Interviewer: The target is an acyl dehydratase from Hoeflea: MKIELSATWTPSQQEFDLFARISGDDNPIHVDPDFSARTAFGRTVSHGMLIYTKLWGLLIASHPEIRQMGQTMMFPNPCYTGEPVELTVSGECPGTLSVRAARTADGAELLVGETEVA

The starting design is a 91-residue minibinder: MKIKIKSVKSRVVVSKGFPFPLKEPRDVVLFEVELDNGDIIVTPALLDPKDGRPALPRPDSPSYIYSEDDEKYYEVVTEEEAIKIIKERLK

Backbone model:
Amino acid sequence: MKIELSATWTPSQQEFDLFARISGDDNPIHVDPDFSARTAFGRTVSHGMLIYTKLWGLLIASHPEIRQMGQTMMFPNPCYTGEPVELTVSGECPGTLSVRAARTADGAELLVGETEVA
Amino acid sequence: MKIKIKSVKSRVVVSKGFPFPLKEPRDVVLFEVELDNGDIIVTPALLDPKDGRPALPRPDSPSYIYSEDDEKYYEVVTEEEAIKIIKERLK
């Protein structure tokens, strides 16, 4: 089965806060604007796995029967609130899907990876 | 609240400029959590290298696993305990 999906997602601080609560990863770089203002980023950044959550959610919304079998992921650039992200999922099931998140404005990759599916 | 939780072995290869670079690739287990509104949250837990049990980040809990990359201790739990913890966080 060939898969080709895309969507646009604009990250919000509410989403960062919810992910921190569920995952237990409450590193202040994700949830504390004052702390993050003092970092090199200057503002809060998404957890990498929140980005993956959006990619997986896009896939499962179209194909709820598909199972994750394993993944590899890279997080080359930070993901900021209010900056739209193009999400893409393509490949074959069963097999390997390429997953990608890129900032719409400049094409900076926020997540690049592969997920094995059945 | 409807919660479907599945665990999947995964690997995080590189984190660059965000929030801190990983010193090395990390093997994790992913929990797939479906919220009442149909949204999916995929949340990681570390794998105990000794026996492959999940370990959740628990800053205020006694834990036997320390992660230098995020400077936190992780609590080693069973898969059933991990599910209970995630459900409690969602209430």

How does it sit?

Designer: Its first strand pairs with the target's strand around Gln71 and Met73. Its third strand lies against target helices bearing Ile22, Met49, Tyr52, Thr53 and Trp56, and its own helix reaches target Arg21 through Ser23. All structures and outcomes here are computed predictions, not experimental measurements.

Interviewer: Binder Glu32, on the second strand, lies against target Trp56 and hydrogen-bonds to it and Gln68. Does E32Y improve predicted affinity?

Designer: Yes, greatly, and this becomes the working design. Tyr32 rests against Trp56 and still bonds to Gln68, so a ring with a polar tip seems to suit both. The pose also shifts, rearranging the first strand's pairing and bringing binder Arg11 to target Arg67, so the gain may not all be local.

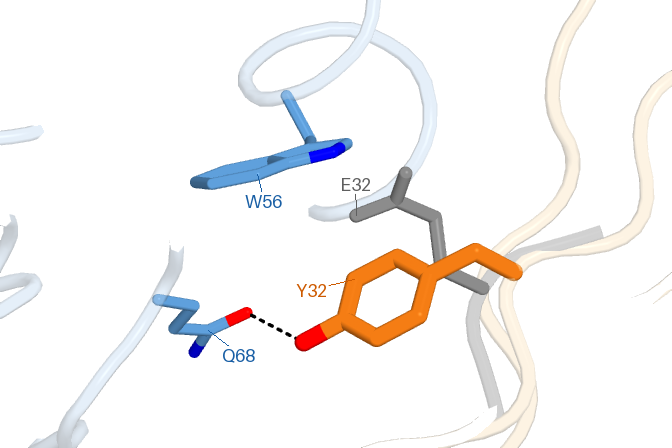
E32Y beside target Trp56 and Gln68, with the old side chain gray, the new one orange and target residues blue. Throughout, dashed lines are the polar contacts of just the one model drawn; the text follows the consensus of the predictions, so the two can differ.

Interviewer: On the first strand, Val13 now meets target Gln68 and Met69, while Ser15 grazes Gln71. True or false: V13A with S15D would cost predicted binding.

Designer: True, modelled binding is lost. Ala13 only brushes Met69, Asp15 stays marginal at Gln71, and binder Ile41 loses target Leu18. Reduced packing is plausible, but either mutation could be responsible.

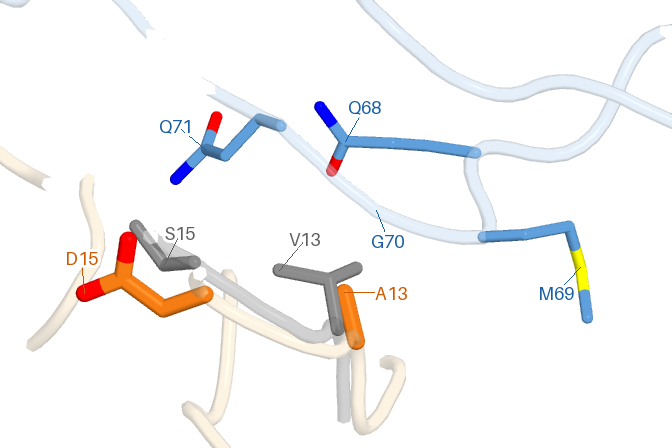
V13A and S15D near target Gln68, Met69 and Gln71.

Interviewer: Tell me whether V13N alone, replacing that same valine against Gln68 and Met69, gains or loses predicted affinity.

Designer: It loses predicted affinity. Asn13 gives up both contacts and just skims target Gln71. Valine's branched, nonpolar side chain probably fits this spot and supports the strand better.

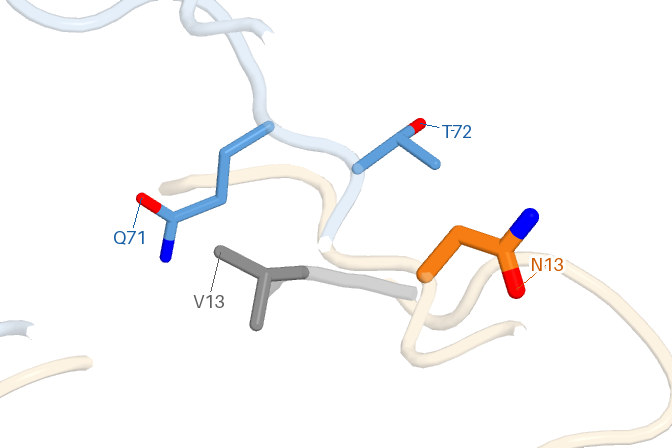
V13N near target Gln71 and Thr72, with the old binder laid onto the new pose.

Interviewer: Binder Pro59, in a loop, rests on target Asp26. Does P59R give better computed affinity?

Designer: No, about equal, so proline stays. Arg59 hardly reaches Asp26 and forms no salt bridge, despite the opposite charges.

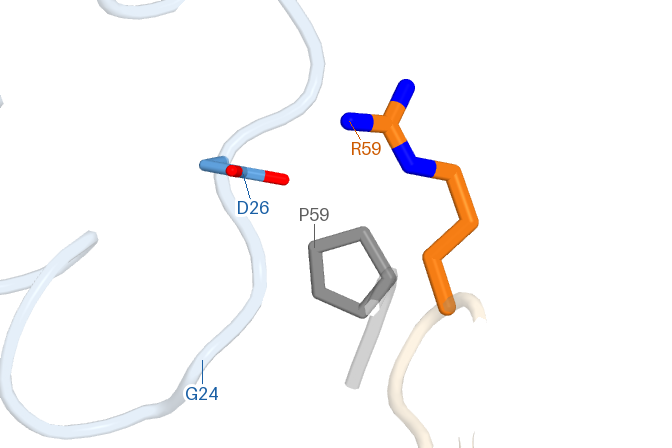
P59R beside target Gly24 and Asp26.

Interviewer: Val42, on the third strand, nestles against target Met49, Tyr52 and Trp56, and its backbone bonds to Thr53. True or false: V42A would weaken modelled binding.

Designer: True, the prediction is weaker. Ala42 keeps Tyr52 and the backbone bond but loses Met49 and Trp56, and binder Val14 unpairs from target Met69. Alanine is probably too small for this hydrophobic patch.

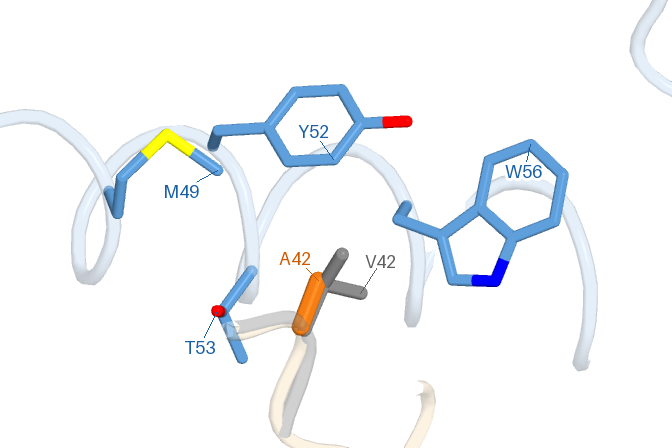
V42A among target Met49, Tyr52, Thr53 and Trp56.

Interviewer: And does V42P, at that same patch, gain or lose predicted affinity?

Designer: It loses heavily in the model. Pro42 touches Tyr52 and Thr53, but Met49, Trp56 and the backbone bond are gone, and neighboring Ile41 leaves target Leu18 and Ile22. Proline lacks a backbone NH and likely distorts the strand.

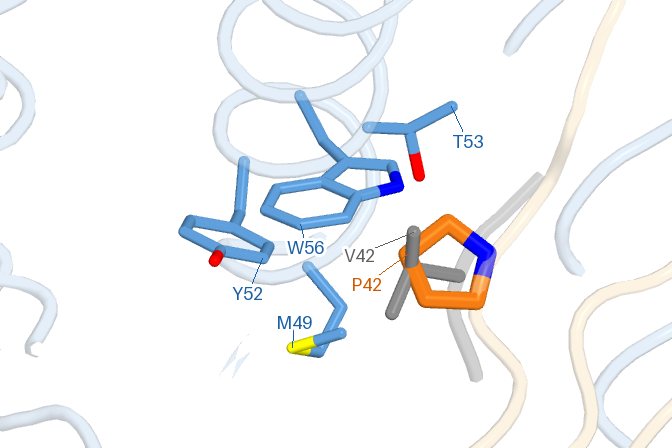
V42P among target Met49, Tyr52, Thr53 and Trp56.

Interviewer: Val14 pairs by backbone with target Met69 and Gln71, Lys23 has no lasting contact, and Pro57 skims target Ser23 through Asp25. Do V14K, K23G and P57R together improve predicted affinity?

Designer: Yes, and all three enter the working design. Lys14 keeps the same backbone bonds, while Gly23 and Arg57 make no consistent contact. The contacts don't explain the gain, and no single mutation can be credited.

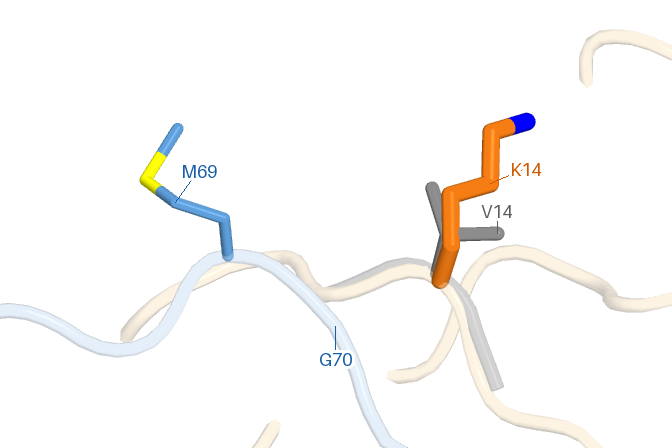
V14K beside target Met69 and Gly70.

Interviewer: Tyr32 engages target Trp56 and Gln68, while binder Leu46 makes no regular contact. True or false: Y32V with L46R would cost predicted binding.

Designer: True, computed binding drops. Neither new residue holds on to the target, and Arg11 loses its packing against Arg67 and its bond to Gln68. Valine's short reach is a likely cause, though L46R may contribute.

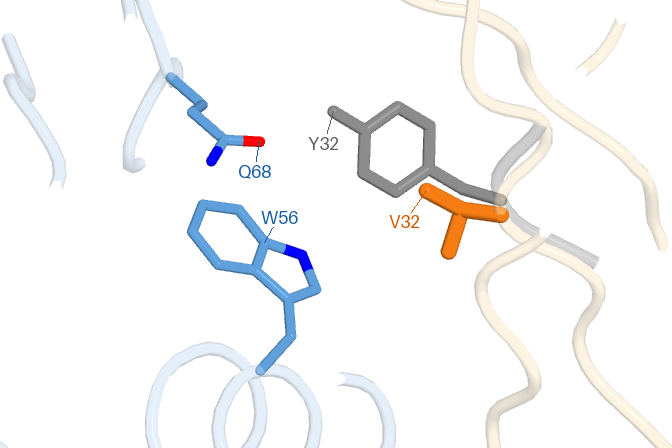
Y32V beside target Trp56 and Gln68.

Interviewer: Binder Ile5 is off the interface, Val13 meets target Gln68 and Met69, and Lys16 pairs with Gln71 and Met73 while touching Thr72. Does combining I5V, V13E and K16Y gain or lose modelled affinity?

Designer: It loses a great deal of modelled affinity. Val5 stays clear, Glu13 keeps only Gln68, and Tyr16 touches Thr72 without the backbone bonds. Ser15 also loses its packing against Gln71. The strand pairing seems to fray, though the blame can't be divided.

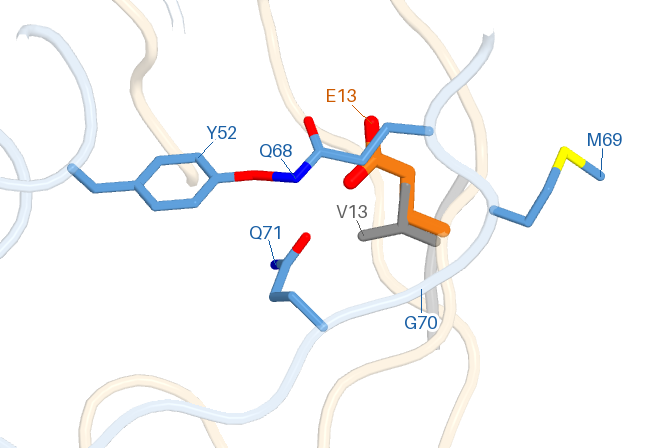
V13E near target Tyr52, Gln68, Met69 and Gln71.

Interviewer: Leu35, on the second strand, lightly touches target Leu18 and Ile22. Does L35I raise predicted affinity?

Designer: No, it is about equal, so leucine stays. Ile35 just brushes Ile22, and swapping similar side chains at the fringe probably changes little.

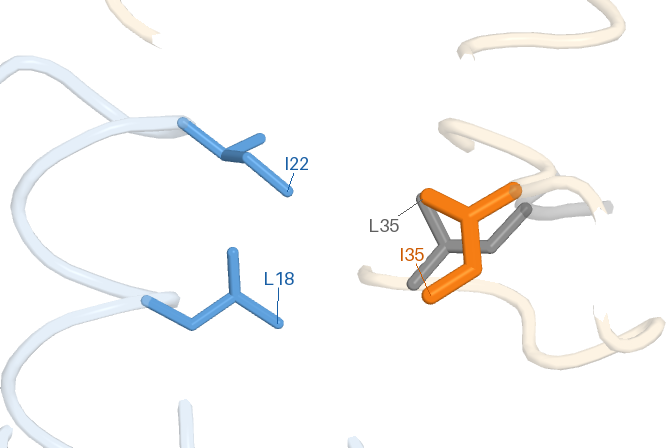
L35I near target Leu18 and Ile22.

Interviewer: Val12 grazes target Met69, Val42 occupies the Met49, Tyr52 and Trp56 patch, and Lys91 has a backbone bond to Arg21. True or false: V12I, V42I and K91F would cost predicted binding.

Designer: True, and the predicted loss is large. Ile12 loses touch, Ile42 keeps valine's contacts, and Phe91 only skims Arg21, without the bond. Crowding at position 42 or that missing bond might matter, but neither is isolated.

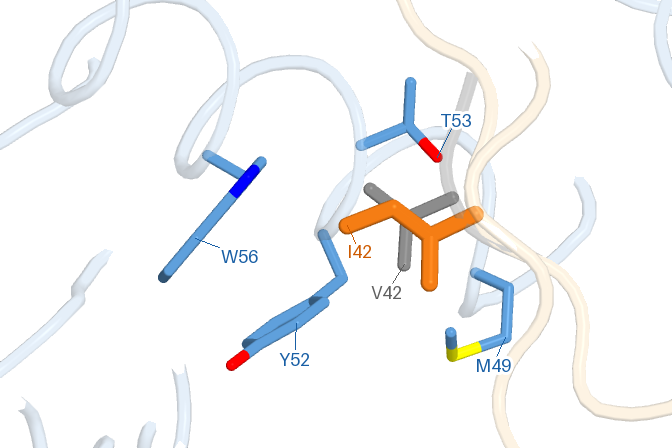
V42I among target Met49, Tyr52, Thr53 and Trp56.

Interviewer: Leu35 still skims target Leu18 and Ile22, and the binder's loop residue Asp70 has no lasting contact. Does L35I with D70Y gain or lose computed affinity?

Designer: It gains computed affinity, and both join the working design. Ile35 grazes Leu18 and Tyr70 stays off the target. Elsewhere, Arg57 forms a salt bridge with target Asp25, Val42 adds packing against Thr53, and Val33 leaves Ile22. Since L35I alone is neutral, D70Y or the combination seems responsible, presumably indirectly.

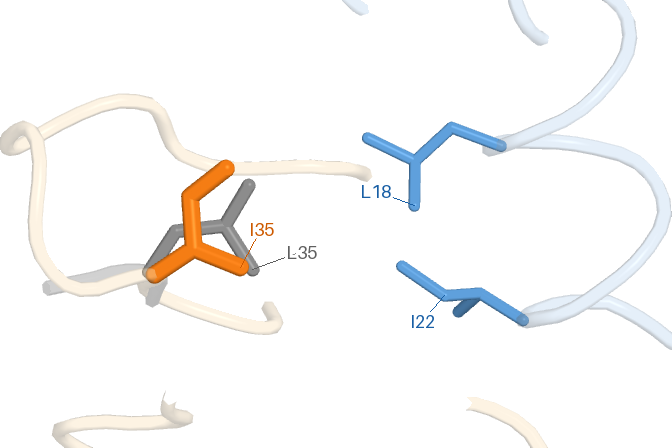
L35I near target Leu18 and Ile22.

Interviewer: Lys16 pairs with the target strand, Arg57 bridges to Asp25, and Arg58 brushes Gly24. Do K16F, R57Y and R58F improve predicted affinity?

Designer: No, it is predicted to be far poorer. Phe16 preserves lysine's contacts, but Tyr57 and Phe58 disengage, and binder Asp60 loses its backbone bond to target Asp26. Removing positive charges beside this acidic loop may be the cost, though all three change together.

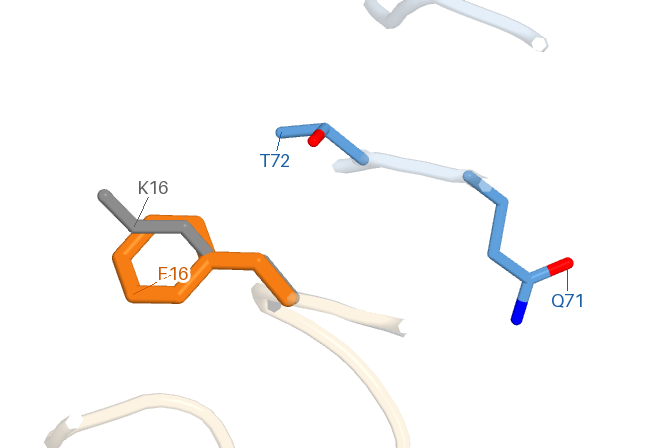
K16F beside target Gln71 and Thr72.

Interviewer: The binder's loop residue Phe18 contacts target Met49, Met73 and Phe75. Ile41 contacts target Leu18, Phe19 and Ile22, and Tyr66 sits clear. True or false: F18L, I41V and Y66K would reduce modelled binding.

Designer: True, modelled binding falls. The leucine loses Phe75, Val41 loses target Leu18, and Lys66 stays clear. The smaller side chains probably cover less hydrophobic surface, but their shares are unknown.

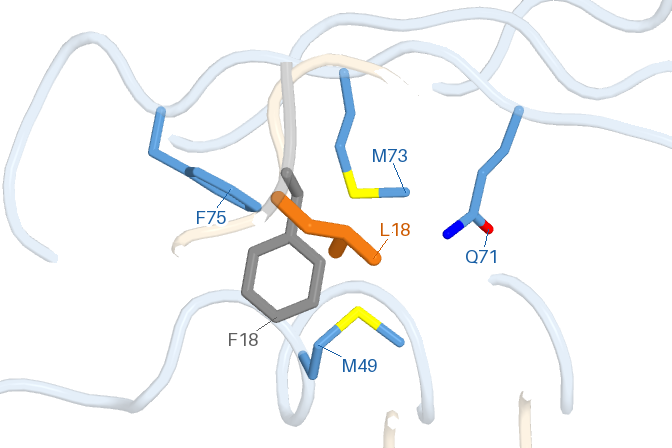
F18L among target Met49, Met73 and Phe75.

Interviewer: Tyr32 holds target Trp56 and Gln68, Pro59 skims Gly24 and Asp26, and Ser61 skims Asp26. Does the variant with Y32T, P59H and S61H gain or lose predicted affinity?

Designer: It loses predicted affinity by a wide margin. Thr32 scarcely reaches Trp56 and drops the Gln68 bond, while Arg11 moves onto Trp56. His59 rests on Gly24 and His61 grazes Asp26. I suspect the missing ring, without ruling out the histidines.

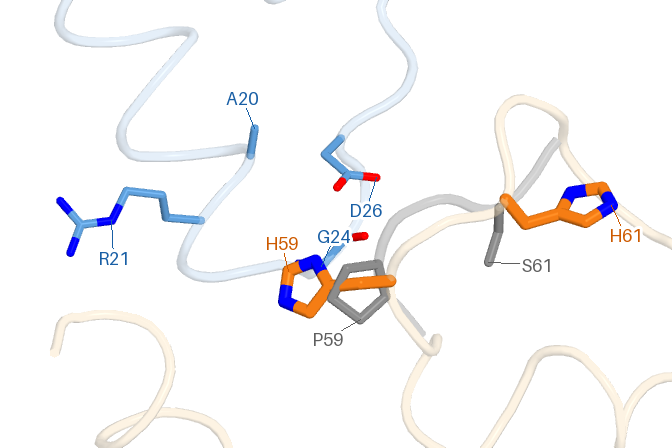
P59H and S61H near target Arg21, Gly24 and Asp26.

Interviewer: With Pro59 only skimming target Gly24 and Asp26, does P59F give better computed affinity?

Designer: No, about equal, and proline stays. Phe59 lies against Arg21, Gly24 and Asp26, but extra contact with this largely polar surface apparently adds little.

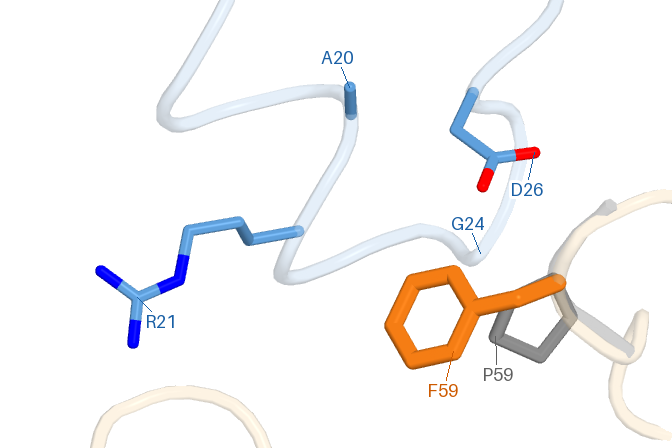
P59F near target Arg21, Gly24 and Asp26.

Interviewer: Arg89, on the binder's helix, lies against target Arg21 and bonds to the backbone of Ile22 and Ser23. True or false: R89W would cost predicted binding.

Designer: True, binding is lost in the prediction. Trp89 touches Ile22 and Gly24 but makes neither bond. Arginine probably suits the exposed carbonyls where that target helix ends, and bulk cannot replace it.

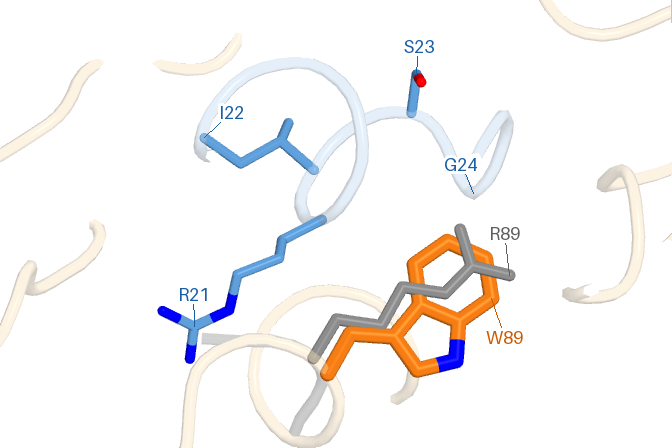
R89W beside target Arg21, Ile22, Ser23 and Gly24.

Interviewer: Arg11 sits against target Arg67, despite their like charges, and bonds to Gln68's backbone. Ser15 bonds to Gln71, and Lys16 pairs with Gln71 and Met73. Do R11Y, S15V and K16N gain or lose modelled affinity?

Designer: They lose modelled affinity. Tyr11 and Val15 still touch Arg67 and Gln71, respectively, but without hydrogen bonds, and Asn16 no longer pairs with Met73. Together, those losses may outweigh any relief from charge repulsion.

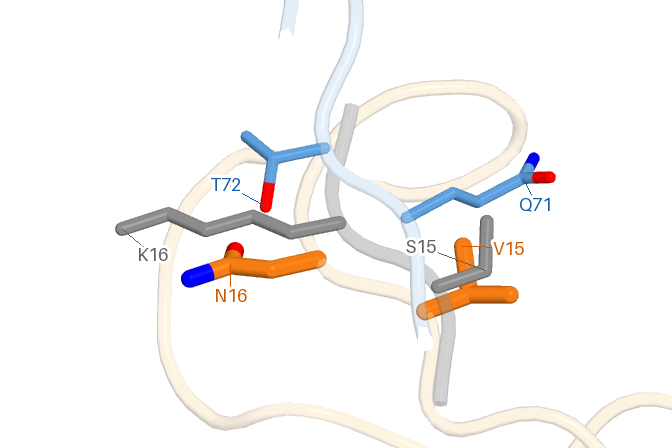
K16N and S15V beside target Gln71 and Thr72.

Interviewer: Lys14 pairs with target Met69 and Gln71, Tyr32 holds Trp56 and Gln68, and Arg57 bridges to Asp25. Do K14I, Y32E and R57P improve predicted affinity?

Designer: No, predicted affinity is much poorer. Ile14 touches Gln71 without the pairing, Glu32 keeps only a hydrogen bond to Trp56, and Pro57 disengages. This fits the earlier preference for tyrosine, although the other losses may count too.

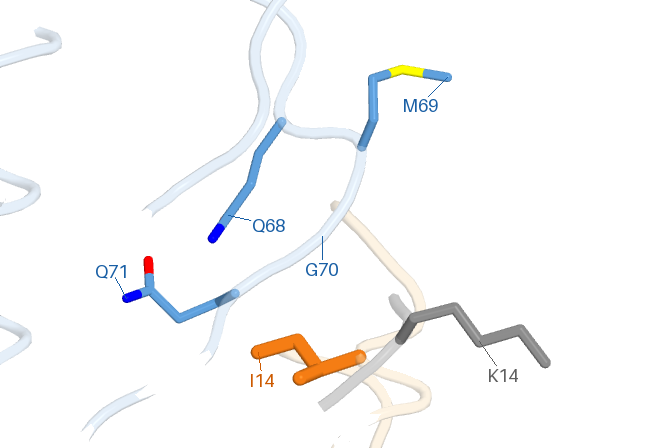
K14I beside target Gln68, Met69, Gly70 and Gln71.

Interviewer: Which design comes out best overall?

Designer: The one carrying V14K, K23G, E32Y, L35I, P57R and D70Y. It is predicted to bind far better than the start, with a confidently modelled interface: MKIKIKSVKSRVVKSKGFPFPLGEPRDVVLFYVEIDNGDIIVTPALLDPKDGRPALRRPDSPSYIYSEDYEKYYEVVTEEEAIKIIKERLK

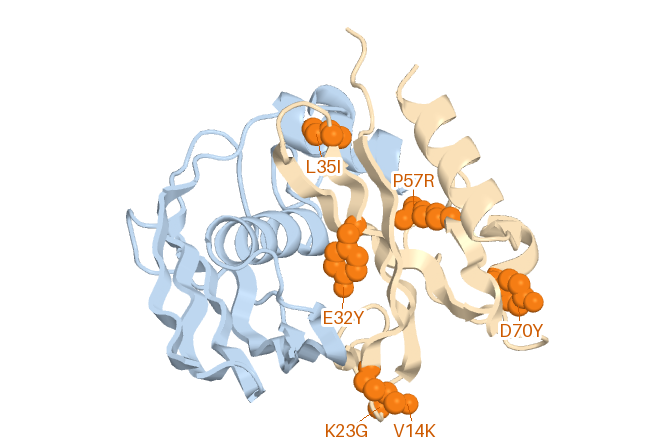
The final complex, with the target pale blue, the binder pale orange and side chains that differ from the start as orange spheres.

Interviewer: What does this target want from a binder?

Designer: The predictions favor backbone pairing from binder positions 14 and 16 to target Met69, Gln71 and Met73, with a branched nonpolar residue at 13. They favor tyrosine at 32, against Trp56 and Gln68, and valine at 42, on the hydrophobic helical patch. Arginine is preferred at 89, where it bonds to the target's backbone.

The evidence is less direct, coming from combined mutations, for large hydrophobic residues at binder positions 18 and 41, hydrogen-bonding side chains at 11 and 15, and arginine at 57 facing target Asp25. Position 59 tolerates quite different residues without predicted gain.

The predictions argue against alanine or proline at 42, small or polar replacements at 13, losing the ring at 32, and trading hydrogen bonds for bulk.